# Shaping a minibinder against a DUF2249 protein

The target is a DUF2249 domain-containing protein from Pseudomonadota. Its binding site combines helices and loops, with prolines, methionines and leucines lying beside acidic residues.

Target sequence: MQRRLDLRGLPPPQPMECILAALATLPPGGRLFALTPMRPLPLLSMLEADGFRWRLRDLQGGGTALRIRHAQPAQA

Starting 70-residue binder: DDLRLPGIDLSRREVGDVFRAAFDAYRARRAGNSSAITREDLRRILEERGLERYLDEFARVLVEYGFLAP

The predicted pose of the binder on its target:
Amino acid sequence: MQRRLDLRGLPPPQPMECILAALATLPPGGRLFALTPMRPLPLLSMLEADGFRWRLRDLQGGGTALRIRHAQPAQA
Amino acid sequence: DDLRLPGIDLSRREVGDVFRAAFDAYRARRAGNSSAITREDLRRILEERGLERYLDEFARVLVEYGFLAP
Repeated sequence: MQRRLDLRGLPPPQPMECILAALATLPPGGRLFALTPMRPLPLLSMLEADGFRWRLRDLQGGGTALRIRHAQPAQA
Repeated sequence: DDLRLPGIDLSRREVGDVFRAAFDAYRARRAGNSSAITREDLRRILEERGLERYLDEFARVLVEYGFLAP
């Protein structure tokens, strides 16, 4: 199940706040899709440190499409 | 890669740890009716990690993204 957010109308730092709040409730195996007004570099740096995987694409006309999911944990 | 910050020669984990601490400080200030951290808040975060030499570089990024007041 993918959760979807369109954050392109929000001023900084609200897009990052919304994404982090959504990730806090994202179940294992869930994915988050977000449209942001610009590349969220501080967020992406934190995601790598926290073990999330992400991909981004710059959008024609401005903004960024971002997909985030939990990194697959080692077998527990 | 596109995530590298100009003038900052740190691992991605170190950069992420700084931004996490800055975000946590930002959240605490919102509870106190402030919407941004101060440059002194950032200085303390960096000093705790031995990274105070990067204060200006991190400040520029955090101002751009709305976490630090100009």

All structures and binding changes here are computed predictions, not measurements. Mutations always refer to the binder, and each design is compared with the baseline, the best design so far.

## Design 1

Q: Imagine a binder differing from the start only by p.Phe19Gln and p.Arg30His. How would its affinity compare?

A: Predicted affinity is lower, so the baseline stays. In binder helix 1, Phe19 rests against target Pro42, Ser45 and Met46, while Arg30 forms a salt bridge with target Glu17. The variant cannot be placed reliably. Losing either hydrophobic bulk or positive charge could be responsible.

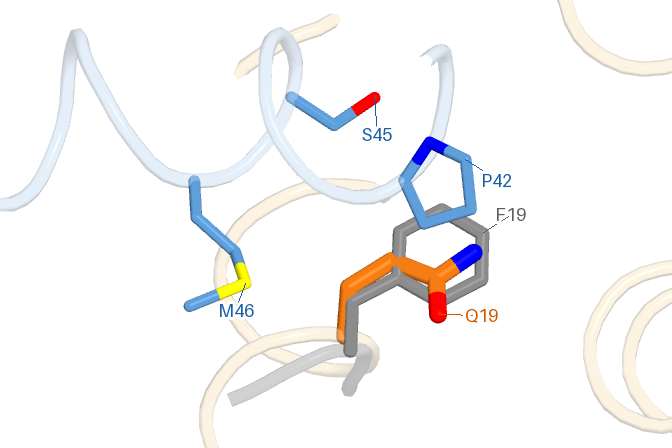
The p.Phe19Gln site, with the old side chain gray, the new one orange, and target Pro42, Ser45 and Met46 blue. Only one of the repeated predictions is pictured each time, with dashes for its possible hydrogen bonds; the text counts only contacts that most of the models share.

## Design 2

Q: Does p.Asp2Glu raise, lower or preserve binding?

A: It preserves predicted binding and is not kept. This binder loop position trades a salt bridge to target Arg39 for glancing contacts, suggesting that the bridge contributes little.

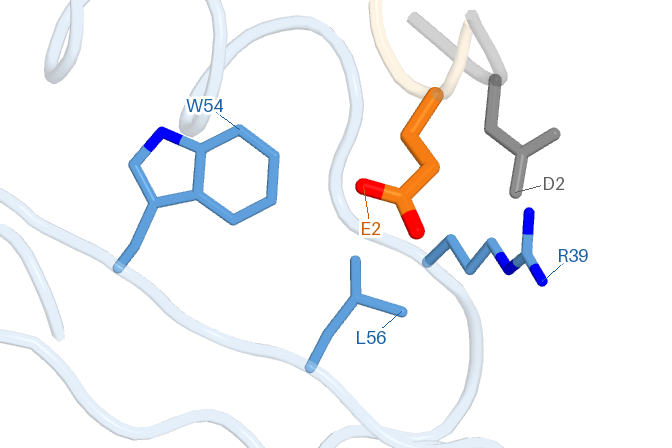
Mutation p.Asp2Glu beside target Arg39, Trp54 and Leu56.

## Design 3

Q: Does p.Gly16Tyr make the association less stable?

A: Yes, the modelled association weakens, and glycine stays. Gly16, in binder helix 1, grazes target Ser45 and Met46. The tyrosine variant has no dependable placement, perhaps because a large ring is hard to accommodate here.

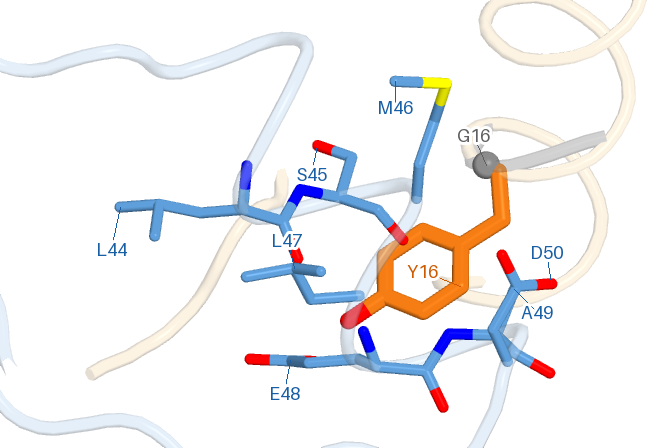
Mutation p.Gly16Tyr overlaid on the baseline pose, near target Ser45, Met46 and Glu48.

## Design 4

Q: What are p.Phe23Leu and p.Phe67Tyr likely to do to binding?

A: They are predicted to enhance it, and both enter the baseline. Binder loop residue Tyr67 keeps the ring's contacts with target Pro13 and Met16 and adds a hydrogen bond to target Glu17, which loses its bond to binder Tyr26. The smaller Leu23, in binder helix 1, retains target Met46 but releases target Leu20. The new hydroxyl plausibly helps, though neither mutation is tested alone.

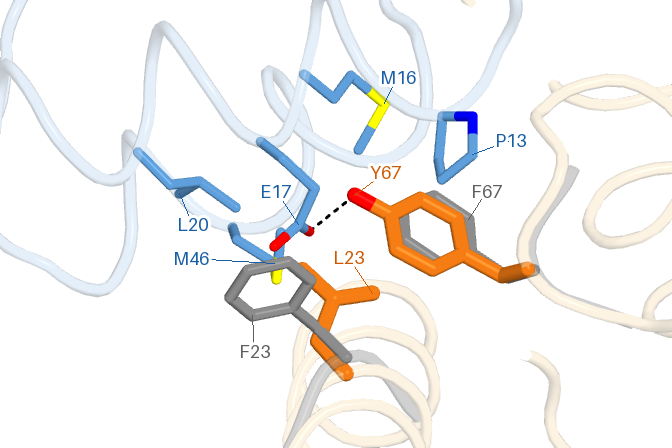
Mutations p.Phe67Tyr and p.Phe23Leu with target Pro13, Met16, Glu17, Leu20 and Met46.

## Design 5

Q: On this baseline, how does p.Asp2Glu alter recognition?

A: Computed recognition is essentially unchanged, so aspartate remains. Both acids only brush target Arg39, and glutamate's extra reach toward target Leu41 seems to add little.

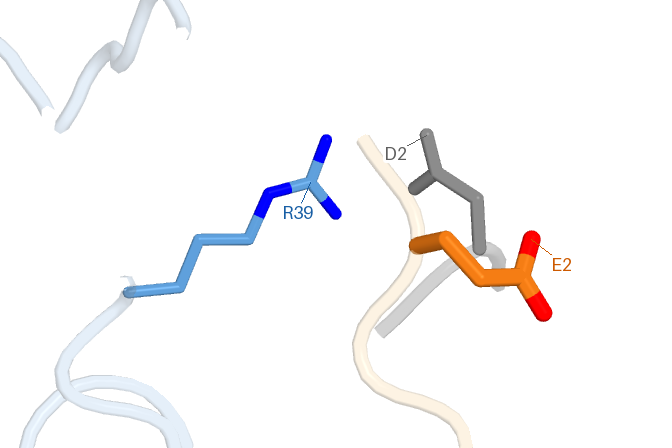
Mutation p.Asp2Glu near target Arg39.

## Design 6

Q: A quick check on p.Leu5Ile with p.Arg20Leu: gain, loss or wash?

A: A large predicted loss, and both are dropped. Binder loop residue Leu5 lies against target Leu41. In binder helix 1, Arg20 contacts target Met46 and pairs with target Asp50. Leucine cannot supply that charge, and isoleucine branches differently from leucine. Either could matter, but the variant's placement is too uncertain to tell.

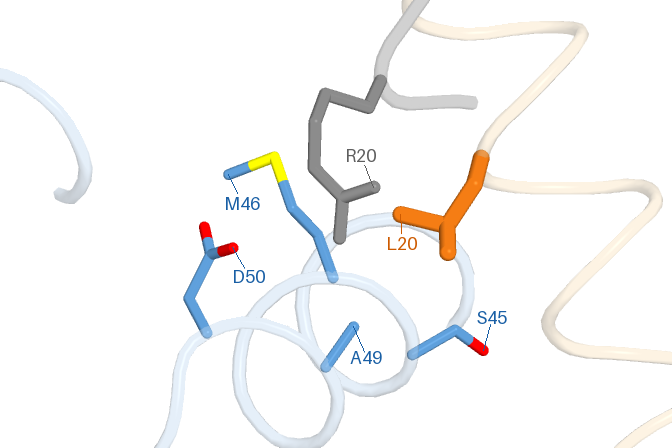
Mutation p.Arg20Leu with target Ser45, Met46, Ala49 and Asp50.

## Design 7

Q: Suppose the only change is p.Arg12Ser. How would affinity compare?

A: It is predicted to be lower, so arginine stays. This helix 1 position exchanges a salt bridge with target Glu48 for a hydrogen bond. A short, neutral side chain apparently serves that acid less well than a long, positive one.

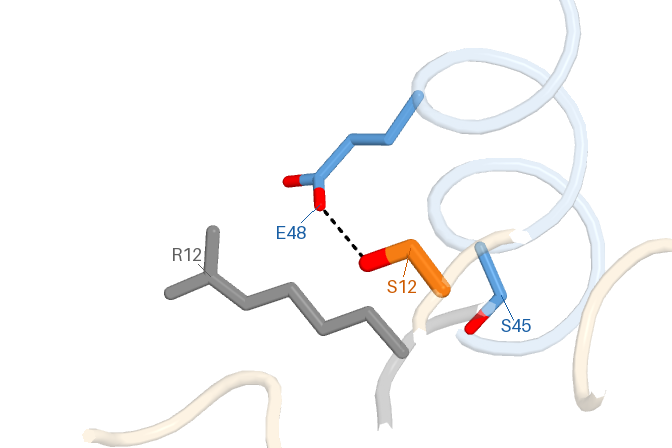
Mutation p.Arg12Ser beside target Ser45 and Glu48.

## Design 8

Q: Is binding raised, lowered or preserved by p.Leu23Arg?

A: Preserved, in the prediction, and leucine remains. Arginine leaves target Met46, contacts target Leu20 and pairs with target Glu17. Binder Arg12 gains packing against target Glu48, but binder Arg30 loses its own bridge to Glu17. One charge pair may simply replace another.

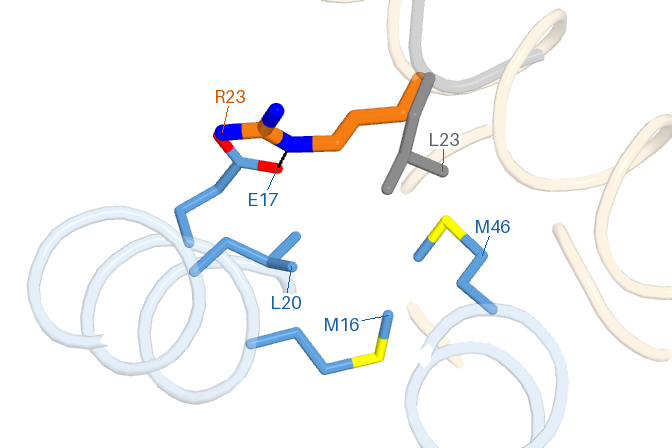
Mutation p.Leu23Arg among target Met16, Glu17, Leu20 and Met46.

## Design 9

Q: Do p.Asp2Glu and p.Tyr65His destabilize the association?

A: No, the modelled association becomes more stable, and both join the baseline. In binder helix 3, His65 keeps tyrosine's contacts with target Met16, Met38, Pro40 and Pro42 but loses the hydrogen bond to the backbone of target Arg39. Binder Glu2 now makes a backbone hydrogen bond with that arginine. Since p.Asp2Glu alone is neutral, the gain probably involves the smaller ring, alone or in combination.

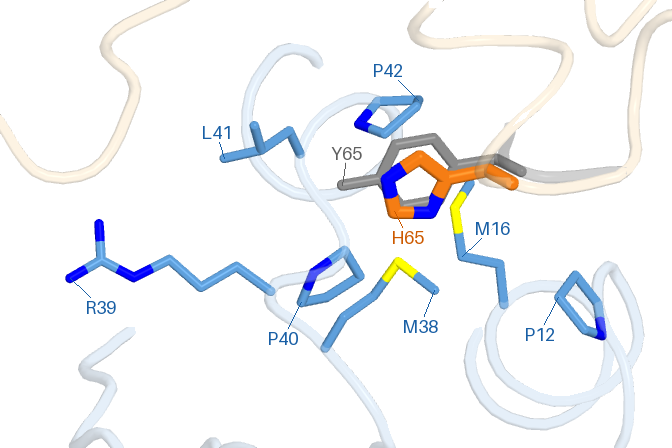
Mutation p.Tyr65His with target Met16, Met38, Arg39, Pro40 and Pro42.

## Design 10

Q: What should we expect from p.Val15Arg with p.Glu48Ala?

A: Diminished predicted binding, so neither is kept. Val15, in binder helix 1, skims target Ser45, whereas arginine finds no lasting partner. The binder's own position 48, in helix 2, has no steady target contact before or after. The contacts leave this loss unexplained.

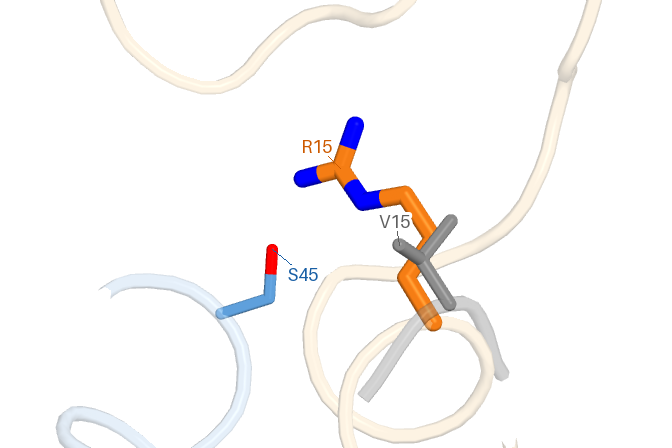
Mutation p.Val15Arg near target Ser45.

## Design 11

Q: How do p.Tyr26Phe and p.Glu48Ala alter recognition?

A: Predicted recognition worsens sharply, and the baseline stands. In binder helix 1, Phe26 keeps target Pro13 and adds target Met16, while binder Ala48 stays out of contact. Binder Tyr67 gains target Pro42, but binder Phe19, Arg27 and His65 lose target Met46, Glu17 and Met16, respectively. This suggests an unfavorable shift across the interface, attributable to neither mutation alone.

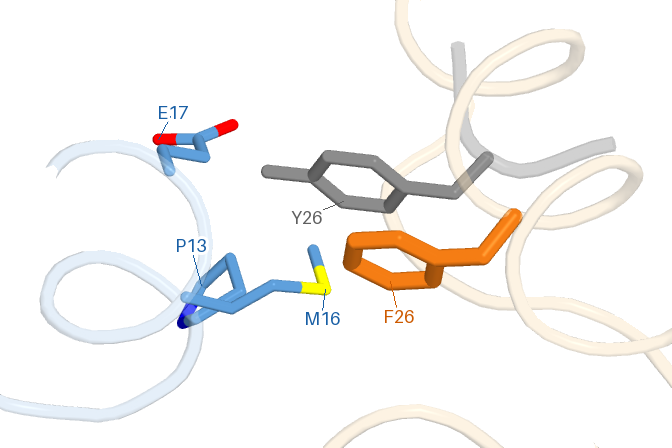
Mutation p.Tyr26Phe beside target Pro13, Met16 and Glu17.

## Design 12

Q: Are p.Val15Ile and p.Phe19Met a gain, a loss or a wash?

A: A computed loss, so both are discarded. Binder position 15 still grazes target Ser45, and position 19 still meets target Pro42 and Met46. The unchanged contacts offer no explanation, though flexible methionine may fit less snugly than a rigid ring.

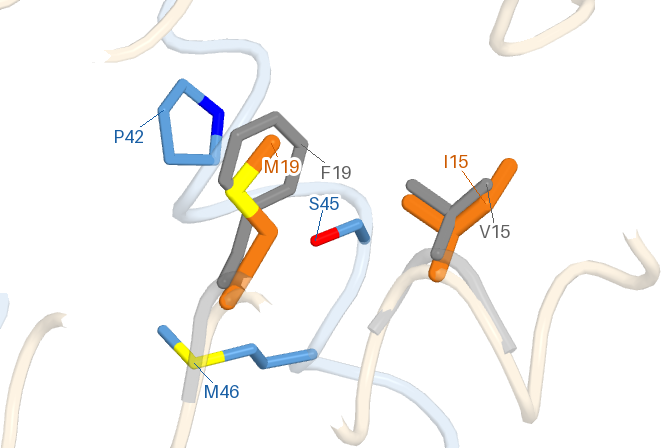
Mutations p.Phe19Met and p.Val15Ile with target Pro42, Ser45 and Met46.

## Design 13

Q: Picture the baseline with only p.Val15Arg. How does affinity compare?

A: Predicted affinity is far lower, and valine stays. Both side chains merely brush target Ser45, so contacts do not explain the drop. A bulky, charged group may be costly so close to the interface.

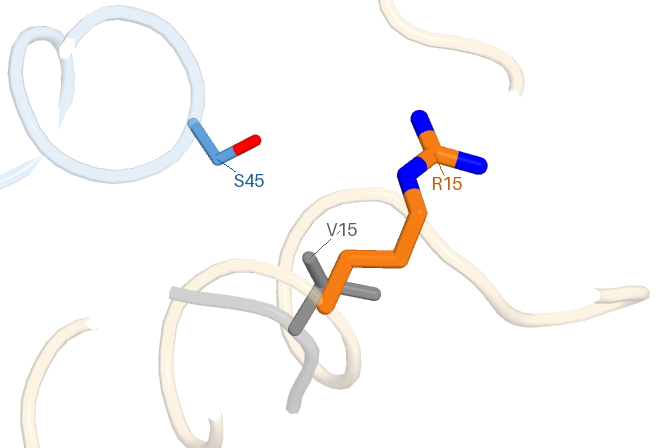
Mutation p.Val15Arg beside target Ser45.

## Design 14

Q: Do p.Gly16Tyr and p.Leu23Tyr raise, lower or preserve binding?

A: They greatly lower predicted binding and are dropped. Binder Tyr16 meets target Ser45 and hydrogen-bonds to target Glu48, while binder Tyr23 reaches target Met16 and Leu20 as well as Met46. Other hydrogen bonds appear, yet binder Phe19, Arg27 and His65 lose the same contacts as in design 11. The added bulk may make new contacts by displacing more useful ones.

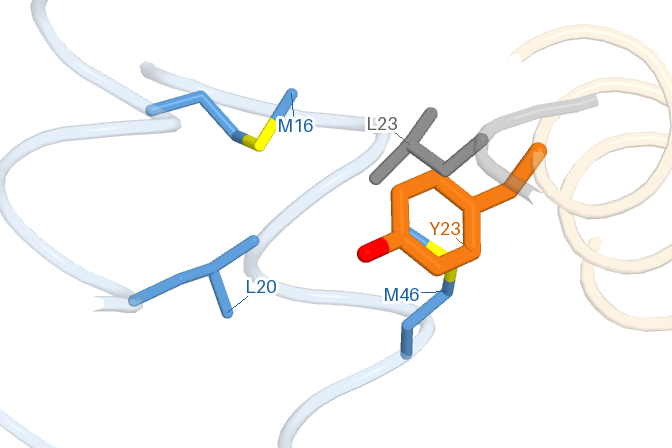
Mutation p.Leu23Tyr with target Met16, Leu20 and Met46.

## Design 15

Q: Does p.His65Leu make the association less stable?

A: No, it is predicted to be more stable, and this becomes the baseline. Leucine gives up target Pro40 but keeps target Met16, Met38 and Pro42. Binder Leu5 and Val15 now also press against Pro42, and Val15 against target Ser45. A nonpolar side chain probably suits this methionine and proline patch better than polar histidine.

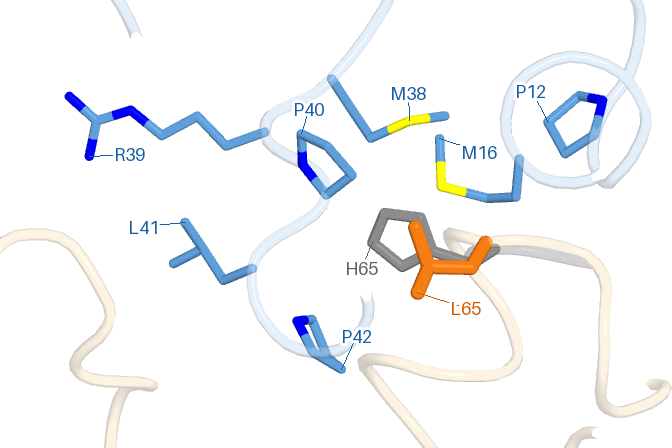
Mutation p.His65Leu among target Met16, Met38, Pro40 and Pro42.

## Design 16

Q: What is p.Leu3Phe likely to do to binding?

A: Little change is predicted, so leucine stays. Binder loop residue Leu3 contacts target Leu41, Leu44, Ser45 and Trp54, whereas phenylalanine contacts target Leu41 and Leu56. One hydrophobic arrangement seems about as good as the other.

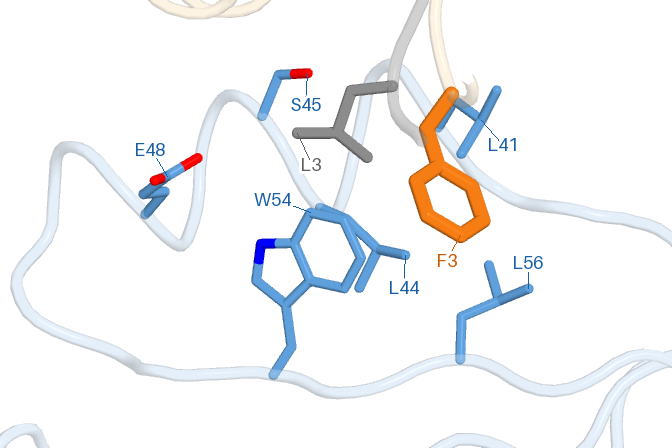
Mutation p.Leu3Phe with target Leu41, Leu44, Ser45, Trp54 and Leu56.

## What this target wants

The best overall is design 15, predicted to bind far better than the start. It carries p.Asp2Glu, p.Phe23Leu, p.Tyr65Leu and p.Phe67Tyr.

Final sequence: DELRLPGIDLSRREVGDVFRAALDAYRARRAGNSSAITREDLRRILEERGLERYLDEFARVLVELGYLAP

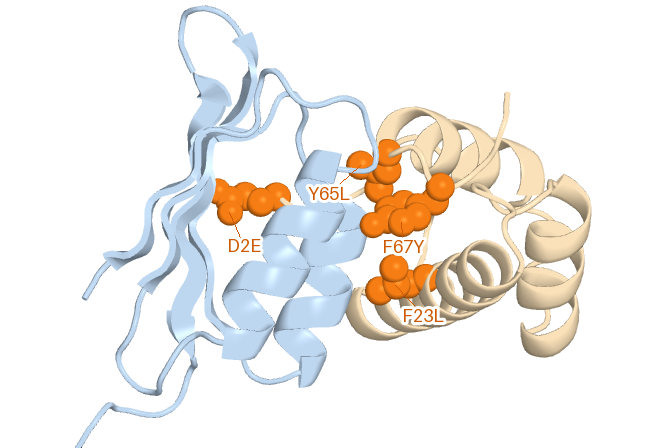
The final complex, with the target pale blue, the binder pale orange, and side chains that differ from the start as orange spheres.

The predictions favor a hydrophobic center. Binder Phe19 and Leu23 cover target Met46, binder Leu3 and Leu5 cover target Leu41, and binder Val15, Phe19 and Leu65 gather around target Pro42. Position 65 does best with leucine among the residues tried, while position 3 tolerates phenylalanine and position 23 arginine.

Around that center, they favor partners for the target's acids: binder Arg12 for target Glu48, binder Arg20 for target Asp50, and binder Arg27, Arg30 and the Tyr67 hydroxyl for target Glu17.

In the binder, they argue against serine at 12, arginine at 15 and tyrosine in place of the tiny Gly16. Replacing Leu5, Phe19, Arg20 or Tyr26 also looks unfavorable, although that evidence comes only from paired mutations.